The starting design is a 79-residue helical minibinder that sits against strands and loops of its target, the ATP synthase epsilon chain from unclassified Elusimicrobiota. All structures here are computed, and every verdict on binding comes from prediction rather than measurement.

Target: MKKIKLTVLTPDRTLLSSKETESITIPAFEGEMGILPGHAPYIVQLKEGILRYKAGGKEDFMAIFWGFARIKGDEVTVLTEMGELVKEINEEKARQEYQRAKDAMNMKGADLDLDSAQASIKKAIVRIKVAELRRKRNI

Starting design: MKKKVIELSRFEKEKFARELRKKNGMPVDEEDVDEAMEIFDRLESAKNEEEMAEVFEEIIEMPEEPLVVFFALLRRRRQ

The binder's first helix meets the target around Pro11, its third reaches target Ile43 and Arg70, and its fourth lies across target Phe68 and Leu79. Each variant makes swaps in the baseline, the best binder so far.

Problem: What happens with histidine in place of Ile60?

Solution: The modelled interface deteriorates sharply. Ile60, on the third helix, rests against target Pro41, Ile43 and Lys72. The variant has no reliable pose, but a polar ring plausibly suits this largely greasy patch poorly.

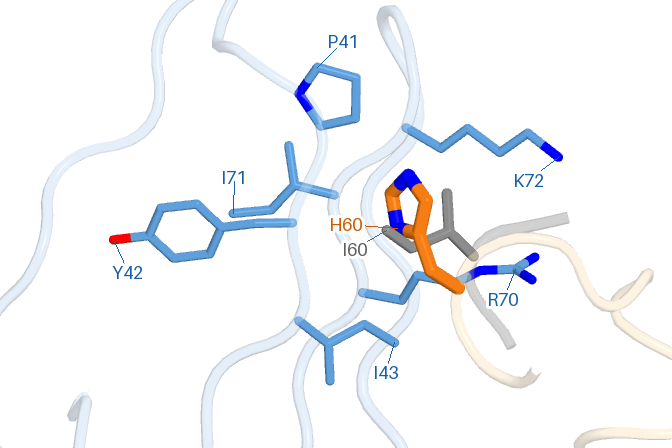
Histidine (orange) in place of Ile60 (gray), with target residues in blue, including Pro41, Ile43 and Lys72. Only one of the repeated predictions is pictured each time, with dashes for its possible hydrogen bonds; some don't hold up in repeat predictions, and the text doesn't count them.

Problem: How does serine in place of Leu67 fare?

Solution: Predicted affinity decreases steeply. From the fourth helix, Leu67 contacts target Phe68, Arg70 and Leu79. Small, polar serine probably leaves that surface uncovered, though its placement is uncertain.

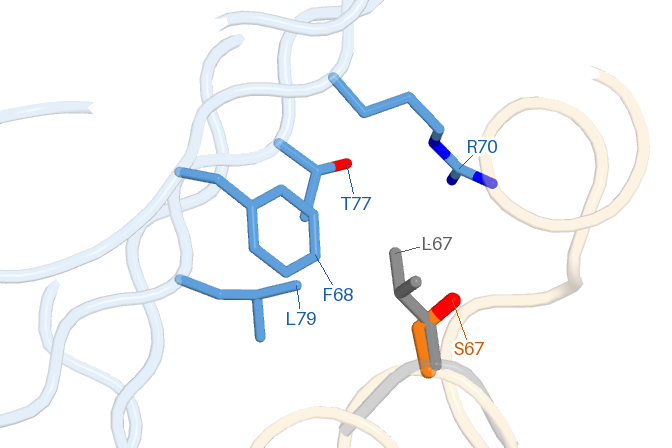
Serine in place of Leu67, overlaid on the baseline pose near target Phe68 and Leu79.

Problem: What about lysine in place of Asn24, methionine in place of Leu67 and threonine in place of Arg78?

Solution: This variant badly underperforms in silico, and no dependable pose emerges. The swaps endanger Asn24's hydrogen bonds to target Thr10, Arg13 and Thr14, binder Leu67's packing, and Arg78's salt bridge to target Glu81. Their effects cannot be separated.

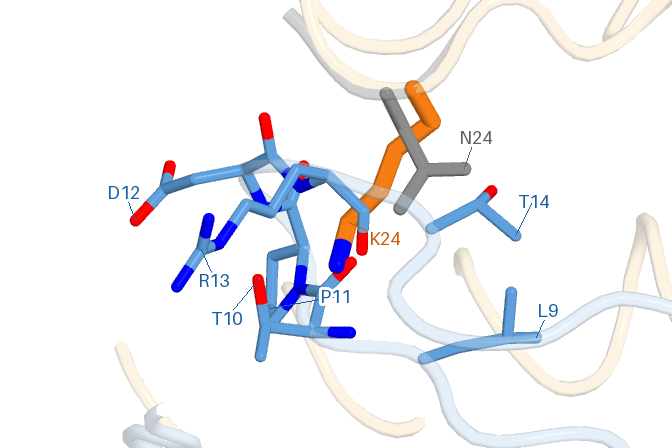
Lysine in place of Asn24, overlaid on the baseline pose near target Thr10, Arg13 and Thr14.

Problem: What follows from tyrosine in place of Lys23, isoleucine in place of Asn24 and histidine in place of Glu64?

Solution: The modelled interaction gets much weaker. In the baseline, Lys23 leans on target Asp12, while binder Glu64 is peripheral. Isoleucine cannot make Asn24's side-chain hydrogen bonds, a possible cause, but the new contacts are unresolved.

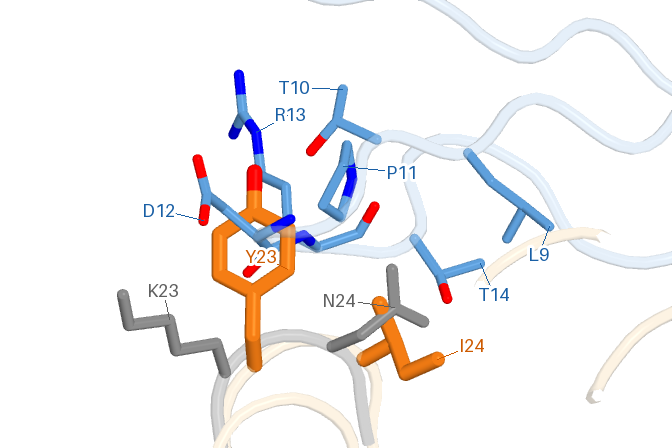
Isoleucine in place of Asn24 and tyrosine in place of Lys23, overlaid on the baseline pose beside target Leu9 through Thr14.

Problem: How do phenylalanine in place of Val68, isoleucine in place of Phe71 and lysine in place of Arg75 perform?

Solution: Together they are predicted to destabilize the complex severely. Phe71 spans target Pro11, Trp66 through Phe68, and Leu79 through Glu81. Losing its ring may be decisive, though no trustworthy pose confirms this.

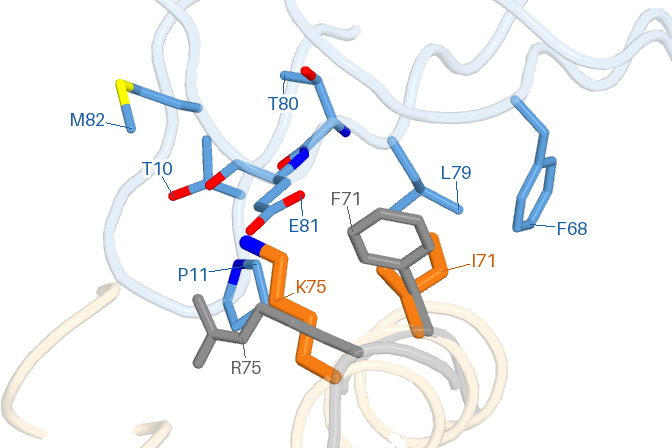
Isoleucine in place of Phe71 and lysine in place of Arg75, overlaid on the baseline pose near target Pro11, Phe68 and Glu81.

Problem: What comes of glutamate in place of Lys23, asparagine in place of Met62 and histidine in place of Phe71?

Solution: Predicted affinity decreases greatly, and the binder's position is unclear. Glutamate might repel target Asp12, and histidine puts polarity into a hydrophobic contact. Binder Met62 bonds to target Arg70 through its backbone, so that swap is harder to interpret.

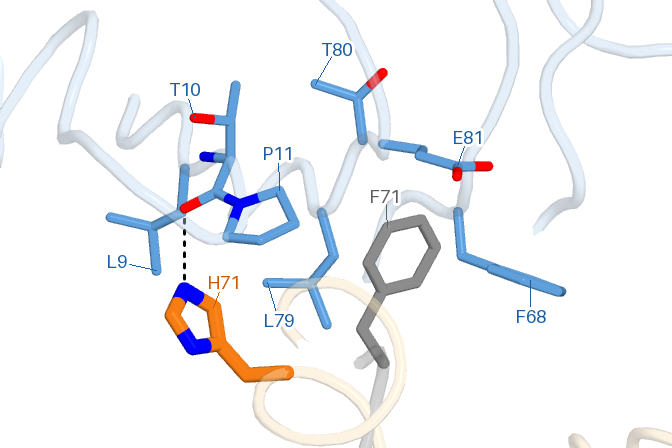
Histidine in place of Phe71, near target Pro11, Phe68 and Leu79.

Problem: What does threonine in place of Ile60 do?

Solution: The modelled interface deteriorates. Threonine keeps the backbone hydrogen bond to target Arg70 and still meets target Pro41, but loses target Ile43 and Lys72, suggesting that nonpolar reach matters. Binder Leu67 and Val68 also lose some packing.

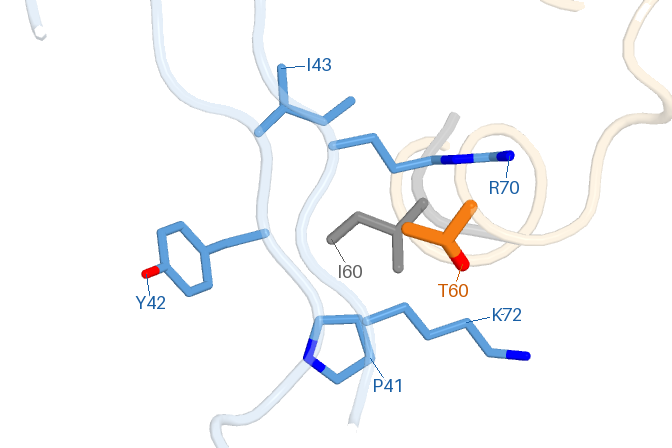
Threonine in place of Ile60, near target Pro41, Ile43 and Arg70.

Problem: What happens with valine in place of Leu20, aspartate in place of Asn24 and isoleucine in place of Arg78?

Solution: The combination underperforms in silico. The shorter valine only grazes target Pro11. Aspartate trades hydrogen bonds to the backbone of target Thr10 and Arg13 for others nearby. Isoleucine still touches target Trp66 but forfeits the salt bridge to target Glu81.

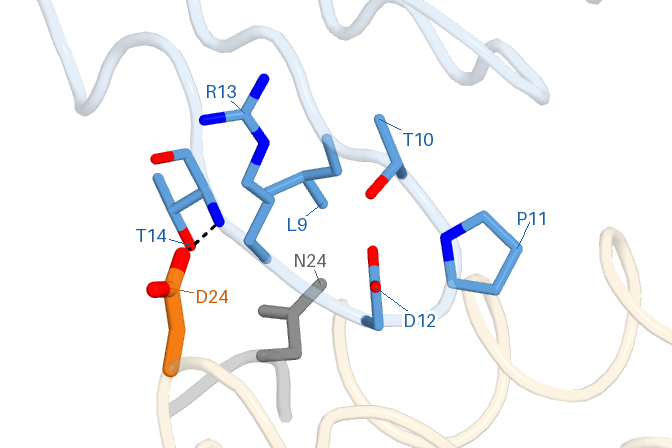
Aspartate in place of Asn24, beside target Asp12, Arg13 and Thr14.

Problem: And tyrosine in place of Phe71?

Solution: The modelled interaction becomes far weaker. Tyrosine adds only a hydroxyl, so the site between target Pro11, Phe68 and Leu79 may lack room or a partner for it. Without a credible pose, that remains an inference.

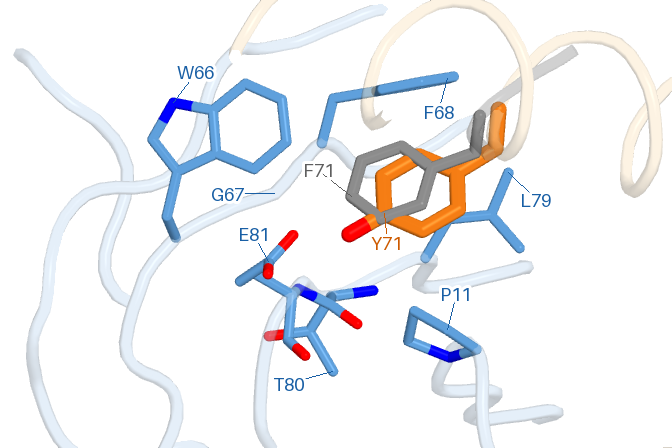
Tyrosine in place of Phe71, among target Pro11, Trp66, Phe68 and Leu79.

Problem: How does valine in place of Arg75 fare?

Solution: Predicted affinity increases, and this variant replaces the starting design as the baseline. Valine keeps contact with target Glu81 but gives up target Pro11 and a salt bridge to target Asp12. Binder Asn24 shifts a hydrogen bond from target Arg13 to Pro11. These contacts do not readily explain the gain.

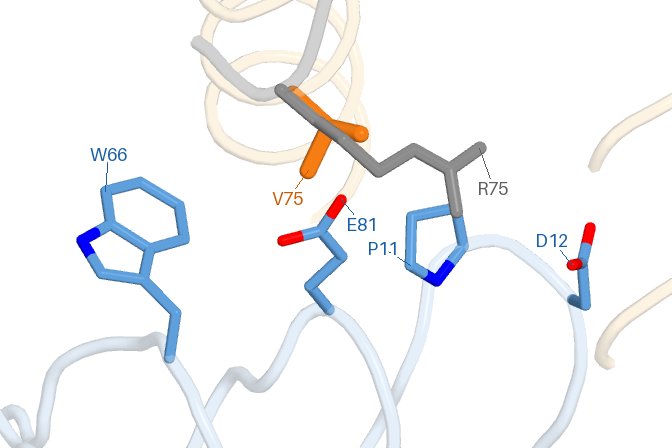
Valine in place of Arg75, near target Pro11, Asp12 and Glu81.

Problem: What about leucine in place of Asn24, methionine in place of Phe71 and asparagine in place of Gln79?

Solution: These swaps are predicted to destabilize the complex. Leucine loses the hydrogen bonds to the backbone of target Thr10 and Pro11. Methionine leaves target Pro11 and Trp66 for Ala69 and Val78. A new hydrogen bond from the binder's terminal Asn79 to target Glu81 apparently cannot compensate.

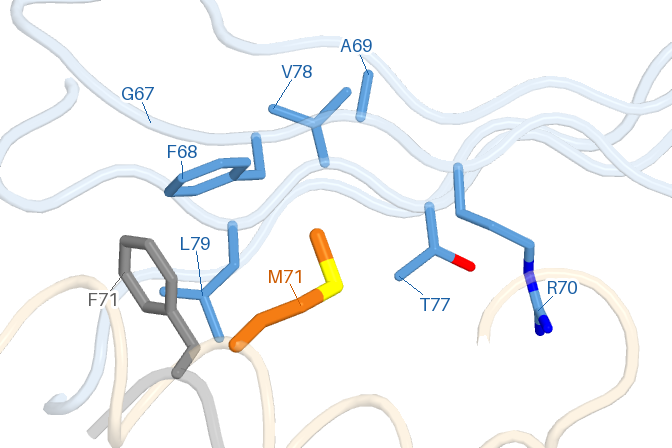
Methionine in place of Phe71, near target Phe68, Ala69, Val78 and Leu79.

Problem: What follows from tyrosine in place of Leu20, arginine in place of Glu61 and isoleucine in place of Leu67?

Solution: The modelled interface deteriorates markedly, leaving no settled pose. Tyrosine could crowd target Pro11, arginine could repel target Arg70 and Lys72, and isoleucine's branching could fit target Phe68 and Leu79 poorly.

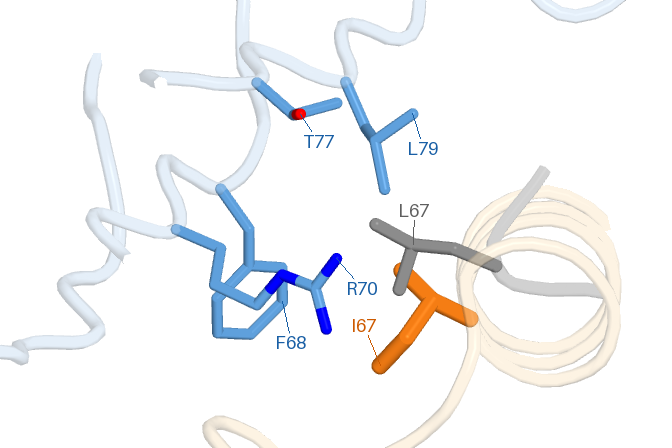
Isoleucine in place of Leu67, near target Phe68, Arg70 and Leu79.

Problem: How do methionine in place of Phe71, serine in place of Val75 and arginine in place of Gln79 perform?

Solution: The modelled interaction gets weaker. Serine hydrogen-bonds to target Glu81, arginine forms a salt bridge with it, and methionine retains most of Phe71's neighbours. The contacts offer no clear cause, although a flexible chain may fill the site less well than a flat ring.

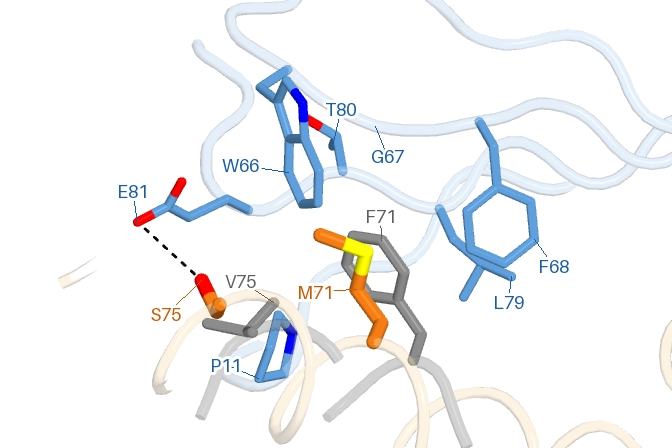
Methionine in place of Phe71 and serine in place of Val75, near target Trp66, Phe68 and Glu81.

Problem: What comes of arginine in place of Lys23, methionine in place of Ile60 and leucine in place of Val68?

Solution: The variant outperforms the baseline in silico, and all three swaps carry forward. Methionine keeps isoleucine's partners, adding packing against target Arg70 and a backbone hydrogen bond to target Lys72. Arginine preserves a salt bridge to target Asp12, while leucine only brushes target Leu9 and Leu79, where valine sits closer. Methionine's reach is a plausible cause, but is never tested alone.

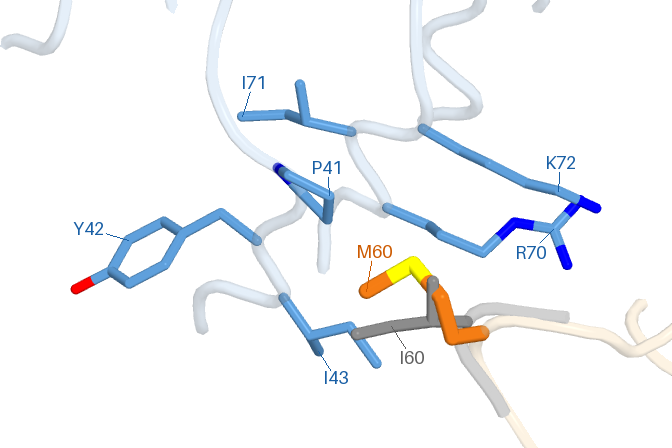
Methionine in place of Ile60, near target Pro41, Ile43, Arg70 and Lys72.

Problem: What does arginine in place of Lys22 do?

Solution: Predicted affinity is essentially unchanged, so the baseline stays. Neither side chain at this first-helix position makes lasting contact with the target.

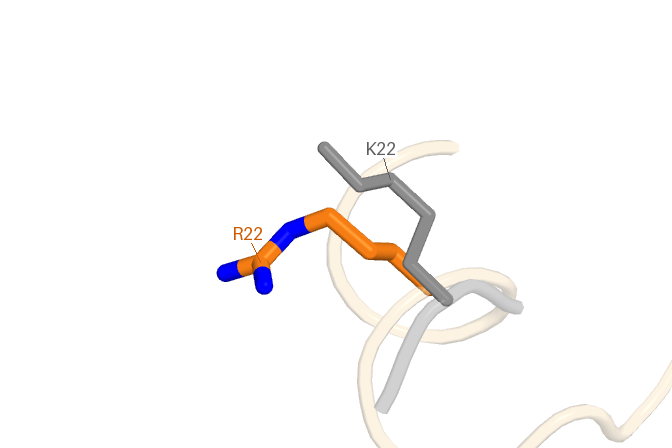
Arginine in place of Lys22, with no target residue close enough to draw.

Problem: What happens with threonine in place of Arg23, leucine in place of Glu64 and valine in place of Ala72?

Solution: The modelled interface improves, giving a new baseline. Threonine loses the salt bridge to target Asp12 but hydrogen-bonds to the backbone of target Pro11. Leucine and valine turn glancing contacts into packing against target Thr77 and Pro11, respectively. Any of the three may contribute.

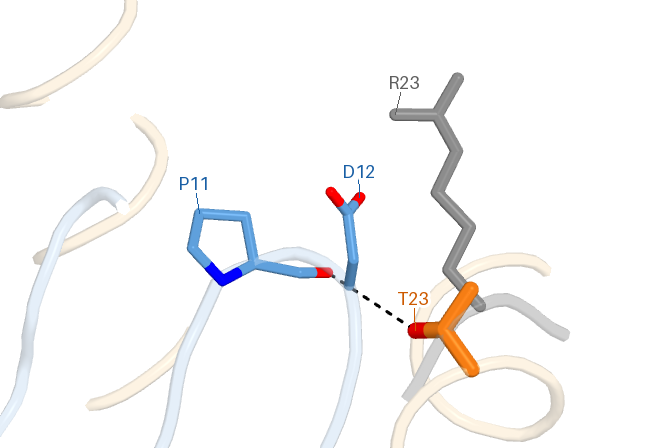
Threonine in place of Arg23, beside target Pro11 and Asp12.

That variant is the best overall and far outperforms the starting design in silico. It carries Thr23, Met60, Leu64, Leu68, Val72 and Val75.

Final design: MKKKVIELSRFEKEKFARELRKTNGMPVDEEDVDEAMEIFDRLESAKNEEEMAEVFEEIMEMPLEPLLVFFVLLVRRRQ

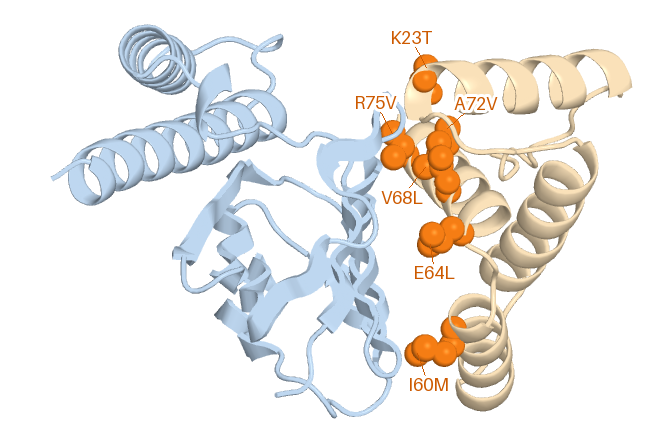
The final complex, with the target pale blue, the binder pale orange and side chains that differ from the start as orange spheres.

The predictions favor a hydrophobic face on the binder's fourth helix, with Phe71 and Leu67 covering target Phe68 and Leu79. Around them they favor valine at 75 and, on evidence from combined swaps only, aliphatic side chains at 64, 68 and 72. Binder position 60 suits a long nonpolar residue reaching target Pro41 and Ile43, while the nearby binder backbone hydrogen-bonds to target Arg70.

At the edges, the favored binder keeps Asn24 and Thr23 for hydrogen bonds to the target backbone around Pro11, and pairs its Glu61 and Arg78 with target Lys72 and Glu81, respectively. The predictions argue against histidine or threonine at binder position 60, serine at 67 and tyrosine at 71. Every variant that replaces Asn24, Leu67 or Phe71 underperforms in silico, though most carry other swaps too, so these are the residues to preserve first.